Tuning an antibody Fv against an archease domain-containing protein

An aspartate on a helix lined with acidic side chains is the landmark of this site on the target, an archease domain-containing protein from Streptosporangiales. All structures and binding effects here are computed predictions, not experimental measurements.

Target: MVSSGYRAIPRAAGLVVEAWGDSREECLAEAVRAVVDSFAEIGDAVPDGSVEFALAVRDDDALLLTVLDEVIDQIQVEERVPVDVSIDEGTGIAMGEFEIRLATVPLEAVREVGALPEAVQPAGSWFRRESGVWRAHALIEV

Starting Fv: VH: DVQLQESGPSLVKPSQTLSLTCSVTGDSKYSRFLSWIRKFPGNRLEYMGYVHRFGVAVYNPSLKSRISITRDTSKNQYYLDLNSVTTEDTATYYCANKSLRYWGQGTLVTVSA VL: DIVLTQSPATLSVTPGNSVSLSCRASQSIMVYLHWYQQKSHESPRLLIKYSSTPESGIPSRFRGRGRGTRFRLSINSVETEDFGMYFCQQRSRAPWTFGGGTKLEIK

The predicted pose of the binder on its target:
Amino acid sequence: MVSSGYRAIPRAAGLVVEAWGDSREECLAEAVRAVVDSFAEIGDAVPDGSVEFALAVRDDDALLLTVLDEVIDQIQVEERVPVDVSIDEGTGIAMGEFEIRLATVPLEAVREVGALPEAVQPAGSWFRRESGVWRAHALIEV
Amino acid sequence: DVQLQESGPSLVKPSQTLSLTCSVTGDSKYSRFLSWIRKFPGNRLEYMGYVHRFGVAVYNPSLKSRISITRDTSKNQYYLDLNSVTTEDTATYYCANKSLRYWGQGTLVTVSA
Amino acid sequence: DIVLTQSPATLSVTPGNSVSLSCRASQSIMVYLHWYQQKSHESPRLLIKYSSTPESGIPSRFRGRGRGTRFRLSINSVETEDFGMYFCQQRSRAPWTFGGGTKLEIK
């Protein structure tokens, strides 16, 4: 039985990403995968880069938006594609702190099969736990 | 392309708050995140932190108790506040995009009694 | 924190000769090492990103190489406009850090 997943729904002006999972981390990772898979086939590319950073966010919507913006920045500005995502809640000093790790490959190492994501829209995007399942919904400009 | 320009006072007294503004024009994809960097006398560079356009900031731990990086979305301006400064905070302060490809011209801030 | 150690601290060279600058990281940063040039009274300028990829508009005489913990910047046939400070910078693990710099000077 599948406990996590995603789908990406093309629209006239962009992409609707939906993701779900049994945990915050799984769901967020699926949302990232949805964005990446909308434009790229990773194939056999092996990560040659890693980026680690910590975020302090007020709520889960902000977590989703900020992580997706980091992913889009990697693609658009750094010309690298995140292929693995790890999200851990921080050391527990303060609630809402997360440690994010992205494993990346060069954009030139993937096959582009769709339009590159440009931005995440804050309006209409959300991330929350519903009936025991984490769900994410994001509007992506392409 | 994006253009960045720092502004603020060039002289600050010890124990006060150093406050700087970065004004941003141009392609918004390069200002999704905005960084502050400083260069001390003796050519040592220190990355201070960045702020996401949604207001989420990531700070150098060495500064975390004294630093605030914020944004005014209506003015496309970013701010650095550094509290409780000492003469050791004398430096040239730069704003830059997150990838450090685009830099402002820098502003020298001297902390002196 | 990841420490970047640059060597030499100062490198004197006659224009037309070639030089190589070193940056060593205290732990692996894979390819997340960038090189900057800063001339007097100017802002830093990105030269090489991700160890070996030149930034748009950078002359071909600038070349970067390395991965893991050992990185080099080479300048073939140094020109008079190349003199100044050179910094390496990592963005693999926060806090992001710079090396101490190499001053490239005439003679």

Numbering runs sequentially along each chain, not by an antibody scheme. Binder residues are marked heavy or light, and unmarked residues are the target's.

That aspartate is D69. At the start, heavy R32, heavy R53 and heavy K98 supply salt bridges to the patch it forms with E70 and D73, while the light chain meets the strand from D48 to E52 and reaches E78. Each trial makes one or more swaps in the incumbent, the best design so far.

After light V31T and light Y50T, the first trial, the binder is predicted to hold on about as tightly as the starting design. Light V31 rests against D48, and light Y50 lies against E78 and R80, hydrogen bonding to E78. The threonines only graze the target, so these contacts seem dispensable, though the swaps could be offsetting each other. Neither is kept.

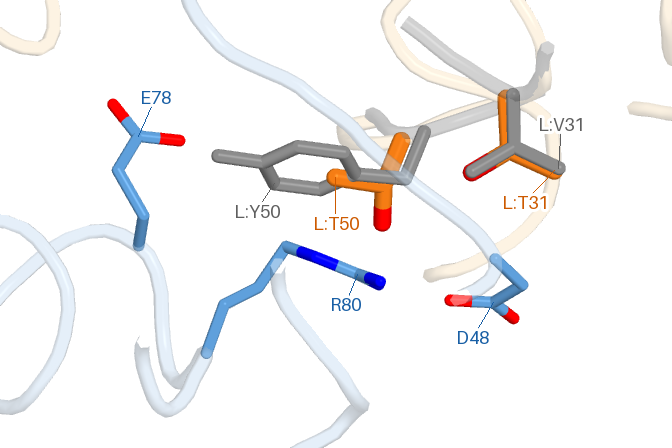
Light V31T and light Y50T near D48, E78 and R80, with old side chains gray, new ones orange and target residues blue. Each close-up shows one of several predicted models, with close polar atoms joined by dashes; the description keeps to bonds found in a majority of the models.

With light V31Y, the binder is expected to bind far less tightly. Valine sits against D48, whereas the tyrosine variant has no reliably modelled position. Since threonine is tolerated in the previous pair, the large ring may simply lack room. Valine stays.

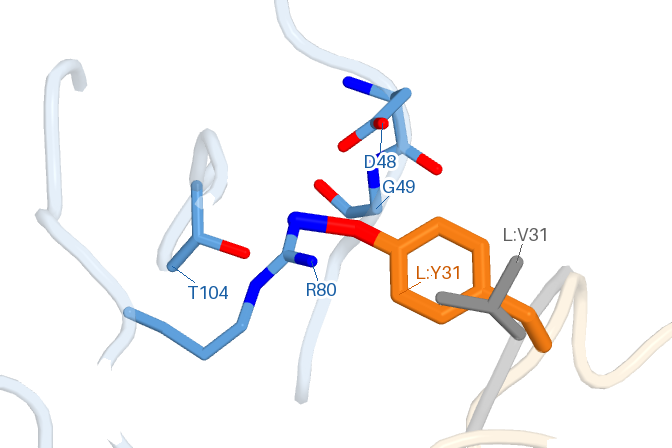
Light V31Y with target D48, G49, R80 and T104.

For light A94S, we'd expect binding on par with the incumbent's. Both small residues just brush E52, so the added hydroxyl apparently finds little to do. Elsewhere, heavy R32 loses its packing against D69. The swap is dropped.

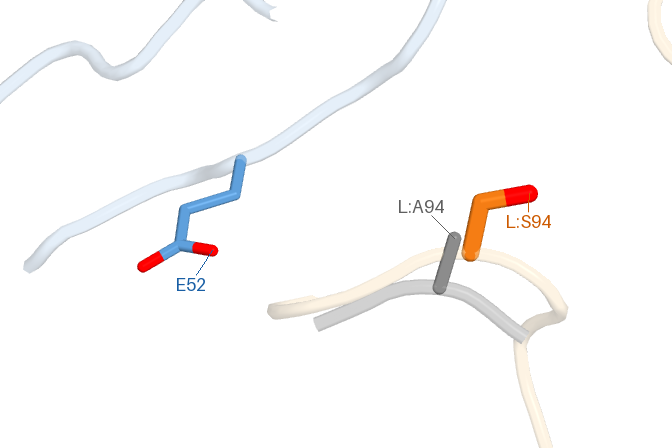
Light A94S beside target E52.

In the variant with heavy Y50R and light S92D, the modelled interaction is greatly weakened. Beforehand, heavy Y50 hydrogen bonds to E70, and light S92 to the backbones of S50 and E52. Afterwards, the complex is too uncertain to read. An aspartate near E52 could be repelled, or the arginine could fit badly despite its complementary charge. The trial can't separate these, and both swaps go.

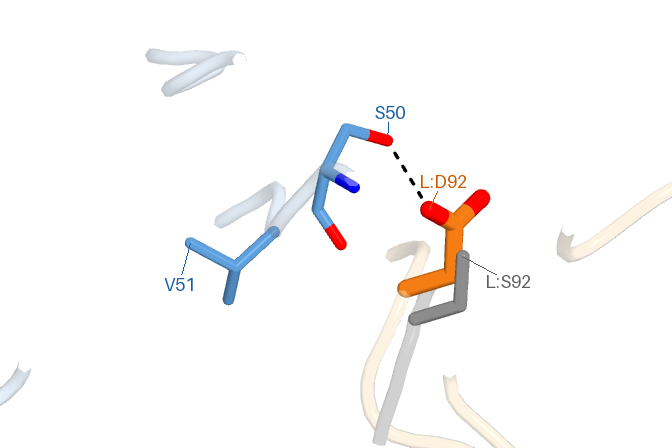
Light S92D with target S50 and V51.

After light S92N alone, the predicted grip is about as tight as the incumbent's. Asparagine hydrogen bonds to S50 in place of serine's backbone bonds, and heavy K98 loses its salt bridge to D73. A neutral polar residue seems acceptable here, but offers no gain over serine, which remains.

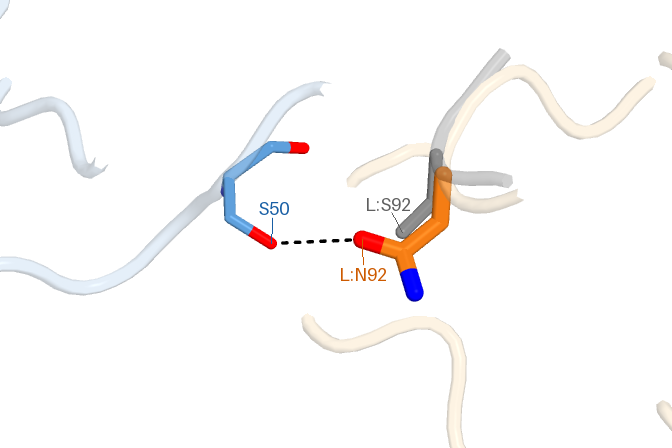
Light S92N next to target S50.

With heavy R32G and heavy F54A, binding is expected to be much weaker. Heavy R32 forms salt bridges with D69 and D73 and bonds to the E118 backbone, while heavy F54 covers the hydrophobic L65, V120 and P122. The variant can't be placed with confidence. Removing both charge pairing and nonpolar burial is a plausible cause, though each swap's share is unknown. The starting design is still the incumbent.

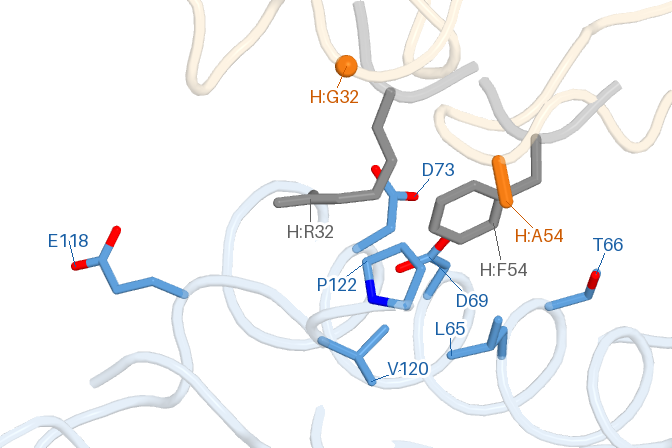
Heavy R32G and heavy F54A among target L65, D69, D73, E118, V120 and P122.

For light Y32D, we'd expect stronger binding than the incumbent's. The tyrosine lies across G49, S50, V51 and R80 and hydrogen bonds to T104, while aspartate only skims S50. However, light V31 gains a backbone-to-backbone hydrogen bond with D48. Perhaps removing the ring lets the loop settle against the strand, a reminder that a residue with many contacts can still be worth replacing. This becomes the incumbent.

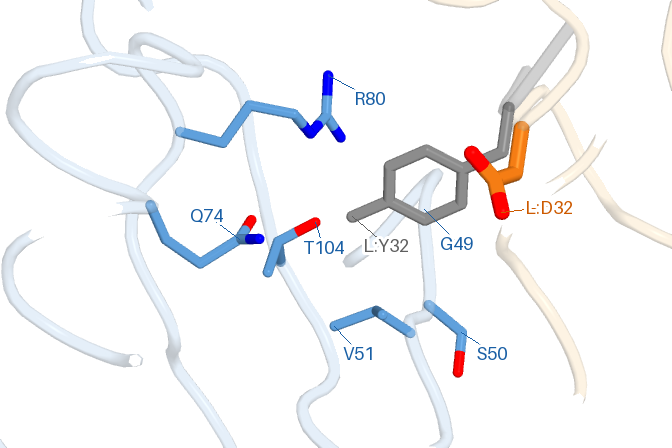
Light Y32D with target G49, S50, V51, R80 and T104.

In the heavy K29S variant, the computed interaction is preserved. Lysine makes only glancing contact with D73, Q76 and V77, and serine only with V77. With no salt bridge at stake, the charge probably contributes little. The incumbent is unchanged.

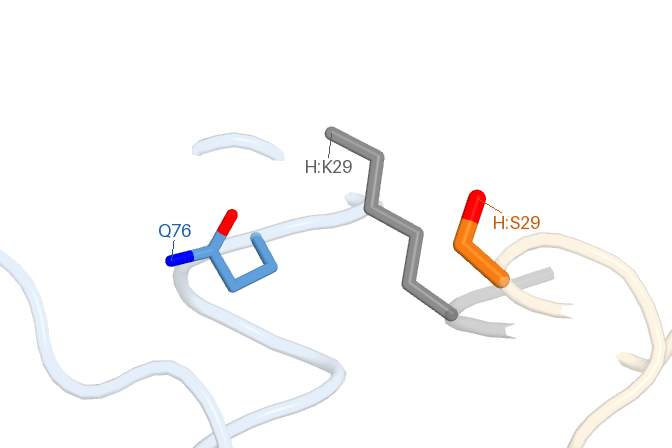
Heavy K29S near target Q76.

After heavy S99L, the binder is predicted to hold on more loosely than the incumbent. Serine hardly reaches V77 and E78, while leucine presses against both. Heavy R101 also gains a bond to the V77 backbone, and light D32 gains contact with G49 and a bond to the S50 backbone. These added contacts don't explain the loss, and serine stays.

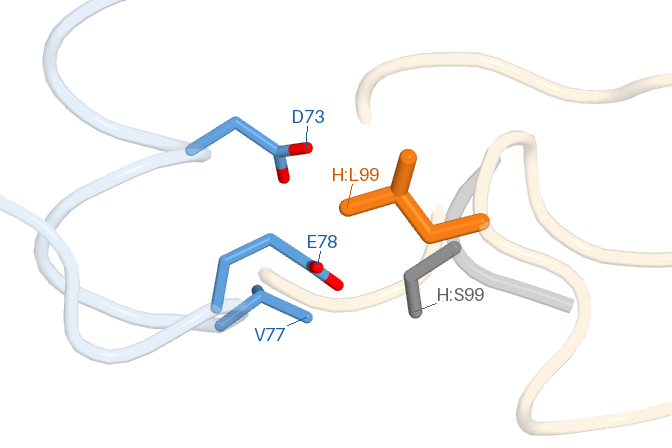
Heavy S99L with target D73, V77 and E78.

With light D32Y and light W96V, the binder is expected to bind less tightly. The restored tyrosine recovers its old contacts, but valine has no steady contact where tryptophan bonded to the E52 backbone. Heavy R32 also stops packing against D69. The earlier single swap suggests that returning to tyrosine costs something, leaving the valine's own effect unresolved. Neither is carried forward.

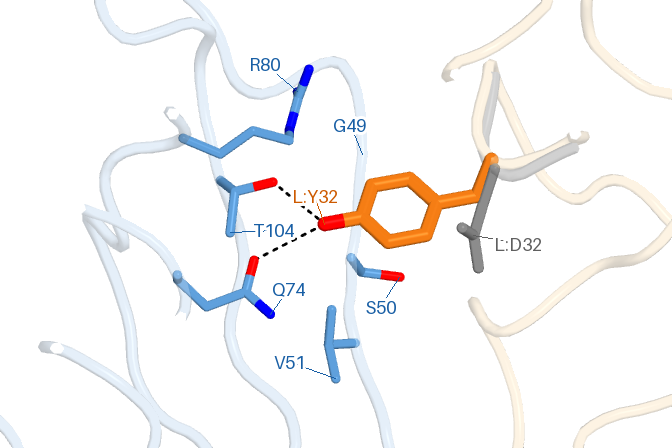
Light D32Y with target G49, S50, V51, R80 and T104.

For heavy F33I, we'd expect binding to be stronger than the incumbent's. Phenylalanine lies against D69, E70 and D73, and isoleucine against just E70 and D73. Heavy K29 now packs against Q76 and heavy Y50 against E70, although heavy K98 loses its D73 salt bridge. A smaller hydrophobic side chain may let its neighbours fit the helix better. The swap joins light Y32D in the incumbent.

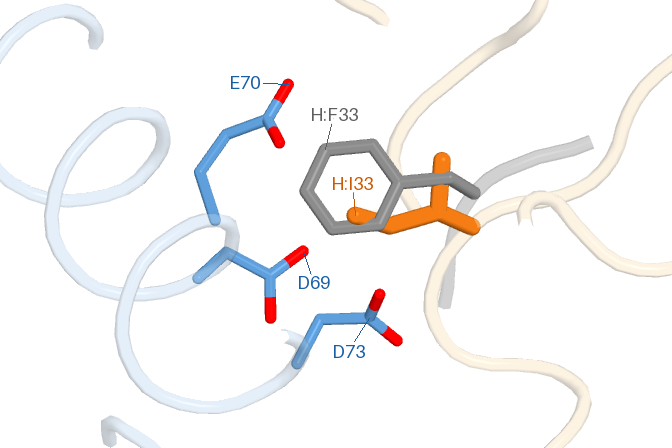
Heavy F33I facing target D69, E70 and D73.

In the heavy Y30W variant, the modelled interaction is about the same. Either ring rests on V77, suggesting that tyrosine already supplies enough surface. Heavy K29 gains a bond to the Q76 backbone, while light R93 loses its packing against E52. Tyrosine is retained.

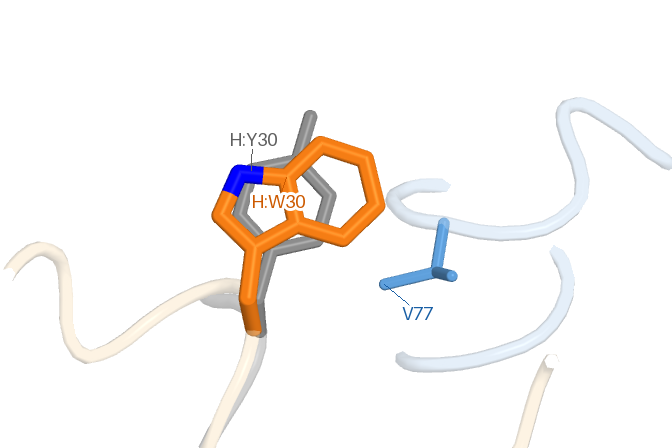
Heavy Y30W beside target V77.

After heavy H52Y and light R93K, the binder is predicted to hold on more tightly than the incumbent. The histidine contacts T66, D69 and E70, hydrogen bonding to both acids. Tyrosine keeps T66 and the E70 bond, leaves D69 and reaches the hydrophobic L55. The backbone of heavy R53 gains a bond to D69, while heavy I33 and heavy Y50 let go of E70. Light K93 still lies against E52, but without arginine's salt bridge. The tyrosine's longer reach is a tempting explanation, but neither swap is tested alone. Both are carried forward.

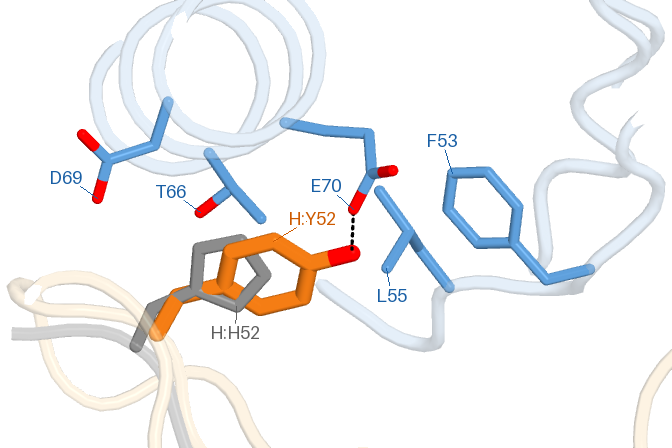
Heavy H52Y with target F53, L55, T66, D69 and E70.

With light R91F, the binder is expected to bind about as tightly. Arginine's salt bridge to E78 gives way to faint contact with S50 and V51, and light D32 loses the bond it makes to the S50 backbone in the incumbent. That salt bridge may be worth little overall, as happens when pairing charges barely repays stripping away their water. Arginine stays.

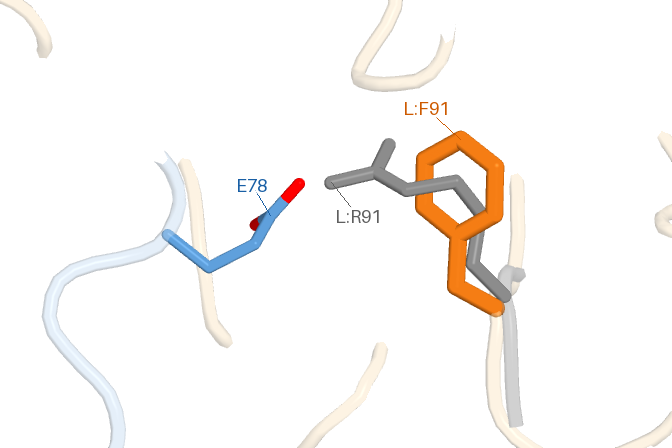
Light R91F near target E78.

The best design overall carries heavy F33I, heavy H52Y, light Y32D and light R93K. It is predicted to bind far better than the start, and its interface is modelled with confidence.

Final Fv: VH: DVQLQESGPSLVKPSQTLSLTCSVTGDSKYSRILSWIRKFPGNRLEYMGYVYRFGVAVYNPSLKSRISITRDTSKNQYYLDLNSVTTEDTATYYCANKSLRYWGQGTLVTVSA VL: DIVLTQSPATLSVTPGNSVSLSCRASQSIMVDLHWYQQKSHESPRLLIKYSSTPESGIPSRFRGRGRGTRFRLSINSVETEDFGMYFCQQRSKAPWTFGGGTKLEIK

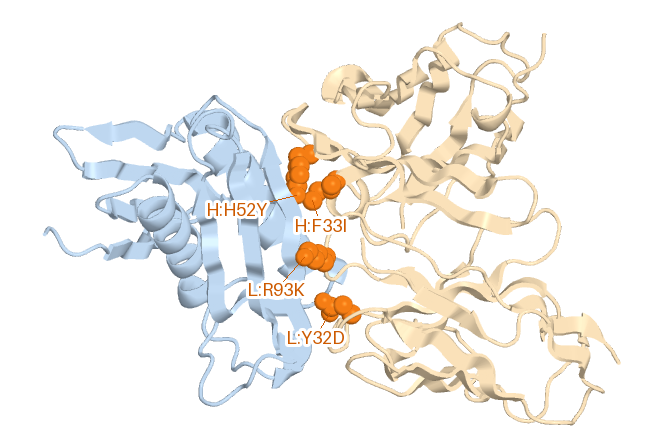
The whole final complex, with the target pale blue, the binder pale orange and side chains that differ from the start as orange spheres.

So what does this target want? Along the acidic helix, the predictions favor a design with positive charges and hydrogen bond donors: heavy R32 at D69 and D73, and heavy K98 and heavy Y52 at E70. Hydrophobic support comes from heavy F54 on L65, V120 and P122, an aromatic at heavy 30 on V77, and isoleucine in preference to phenylalanine at heavy 33.

Along the strand, they favor compact residues that hydrogen bond to the target's backbone: light V31 at D48, light D32 at S50, and light S92 and light A94 at E52, with light W96 against F53. The E78 contacts of light Y50 and light R91 each appear more negotiable.

The predictions argue against tyrosine at light 31 or 32 and leucine at heavy 99. They also disfavor truncating heavy R32 and heavy F54 together, and combining heavy Y50R with light S92D. At this site, a side chain that lets its loop fit appears to matter more than one that simply touches more of the target.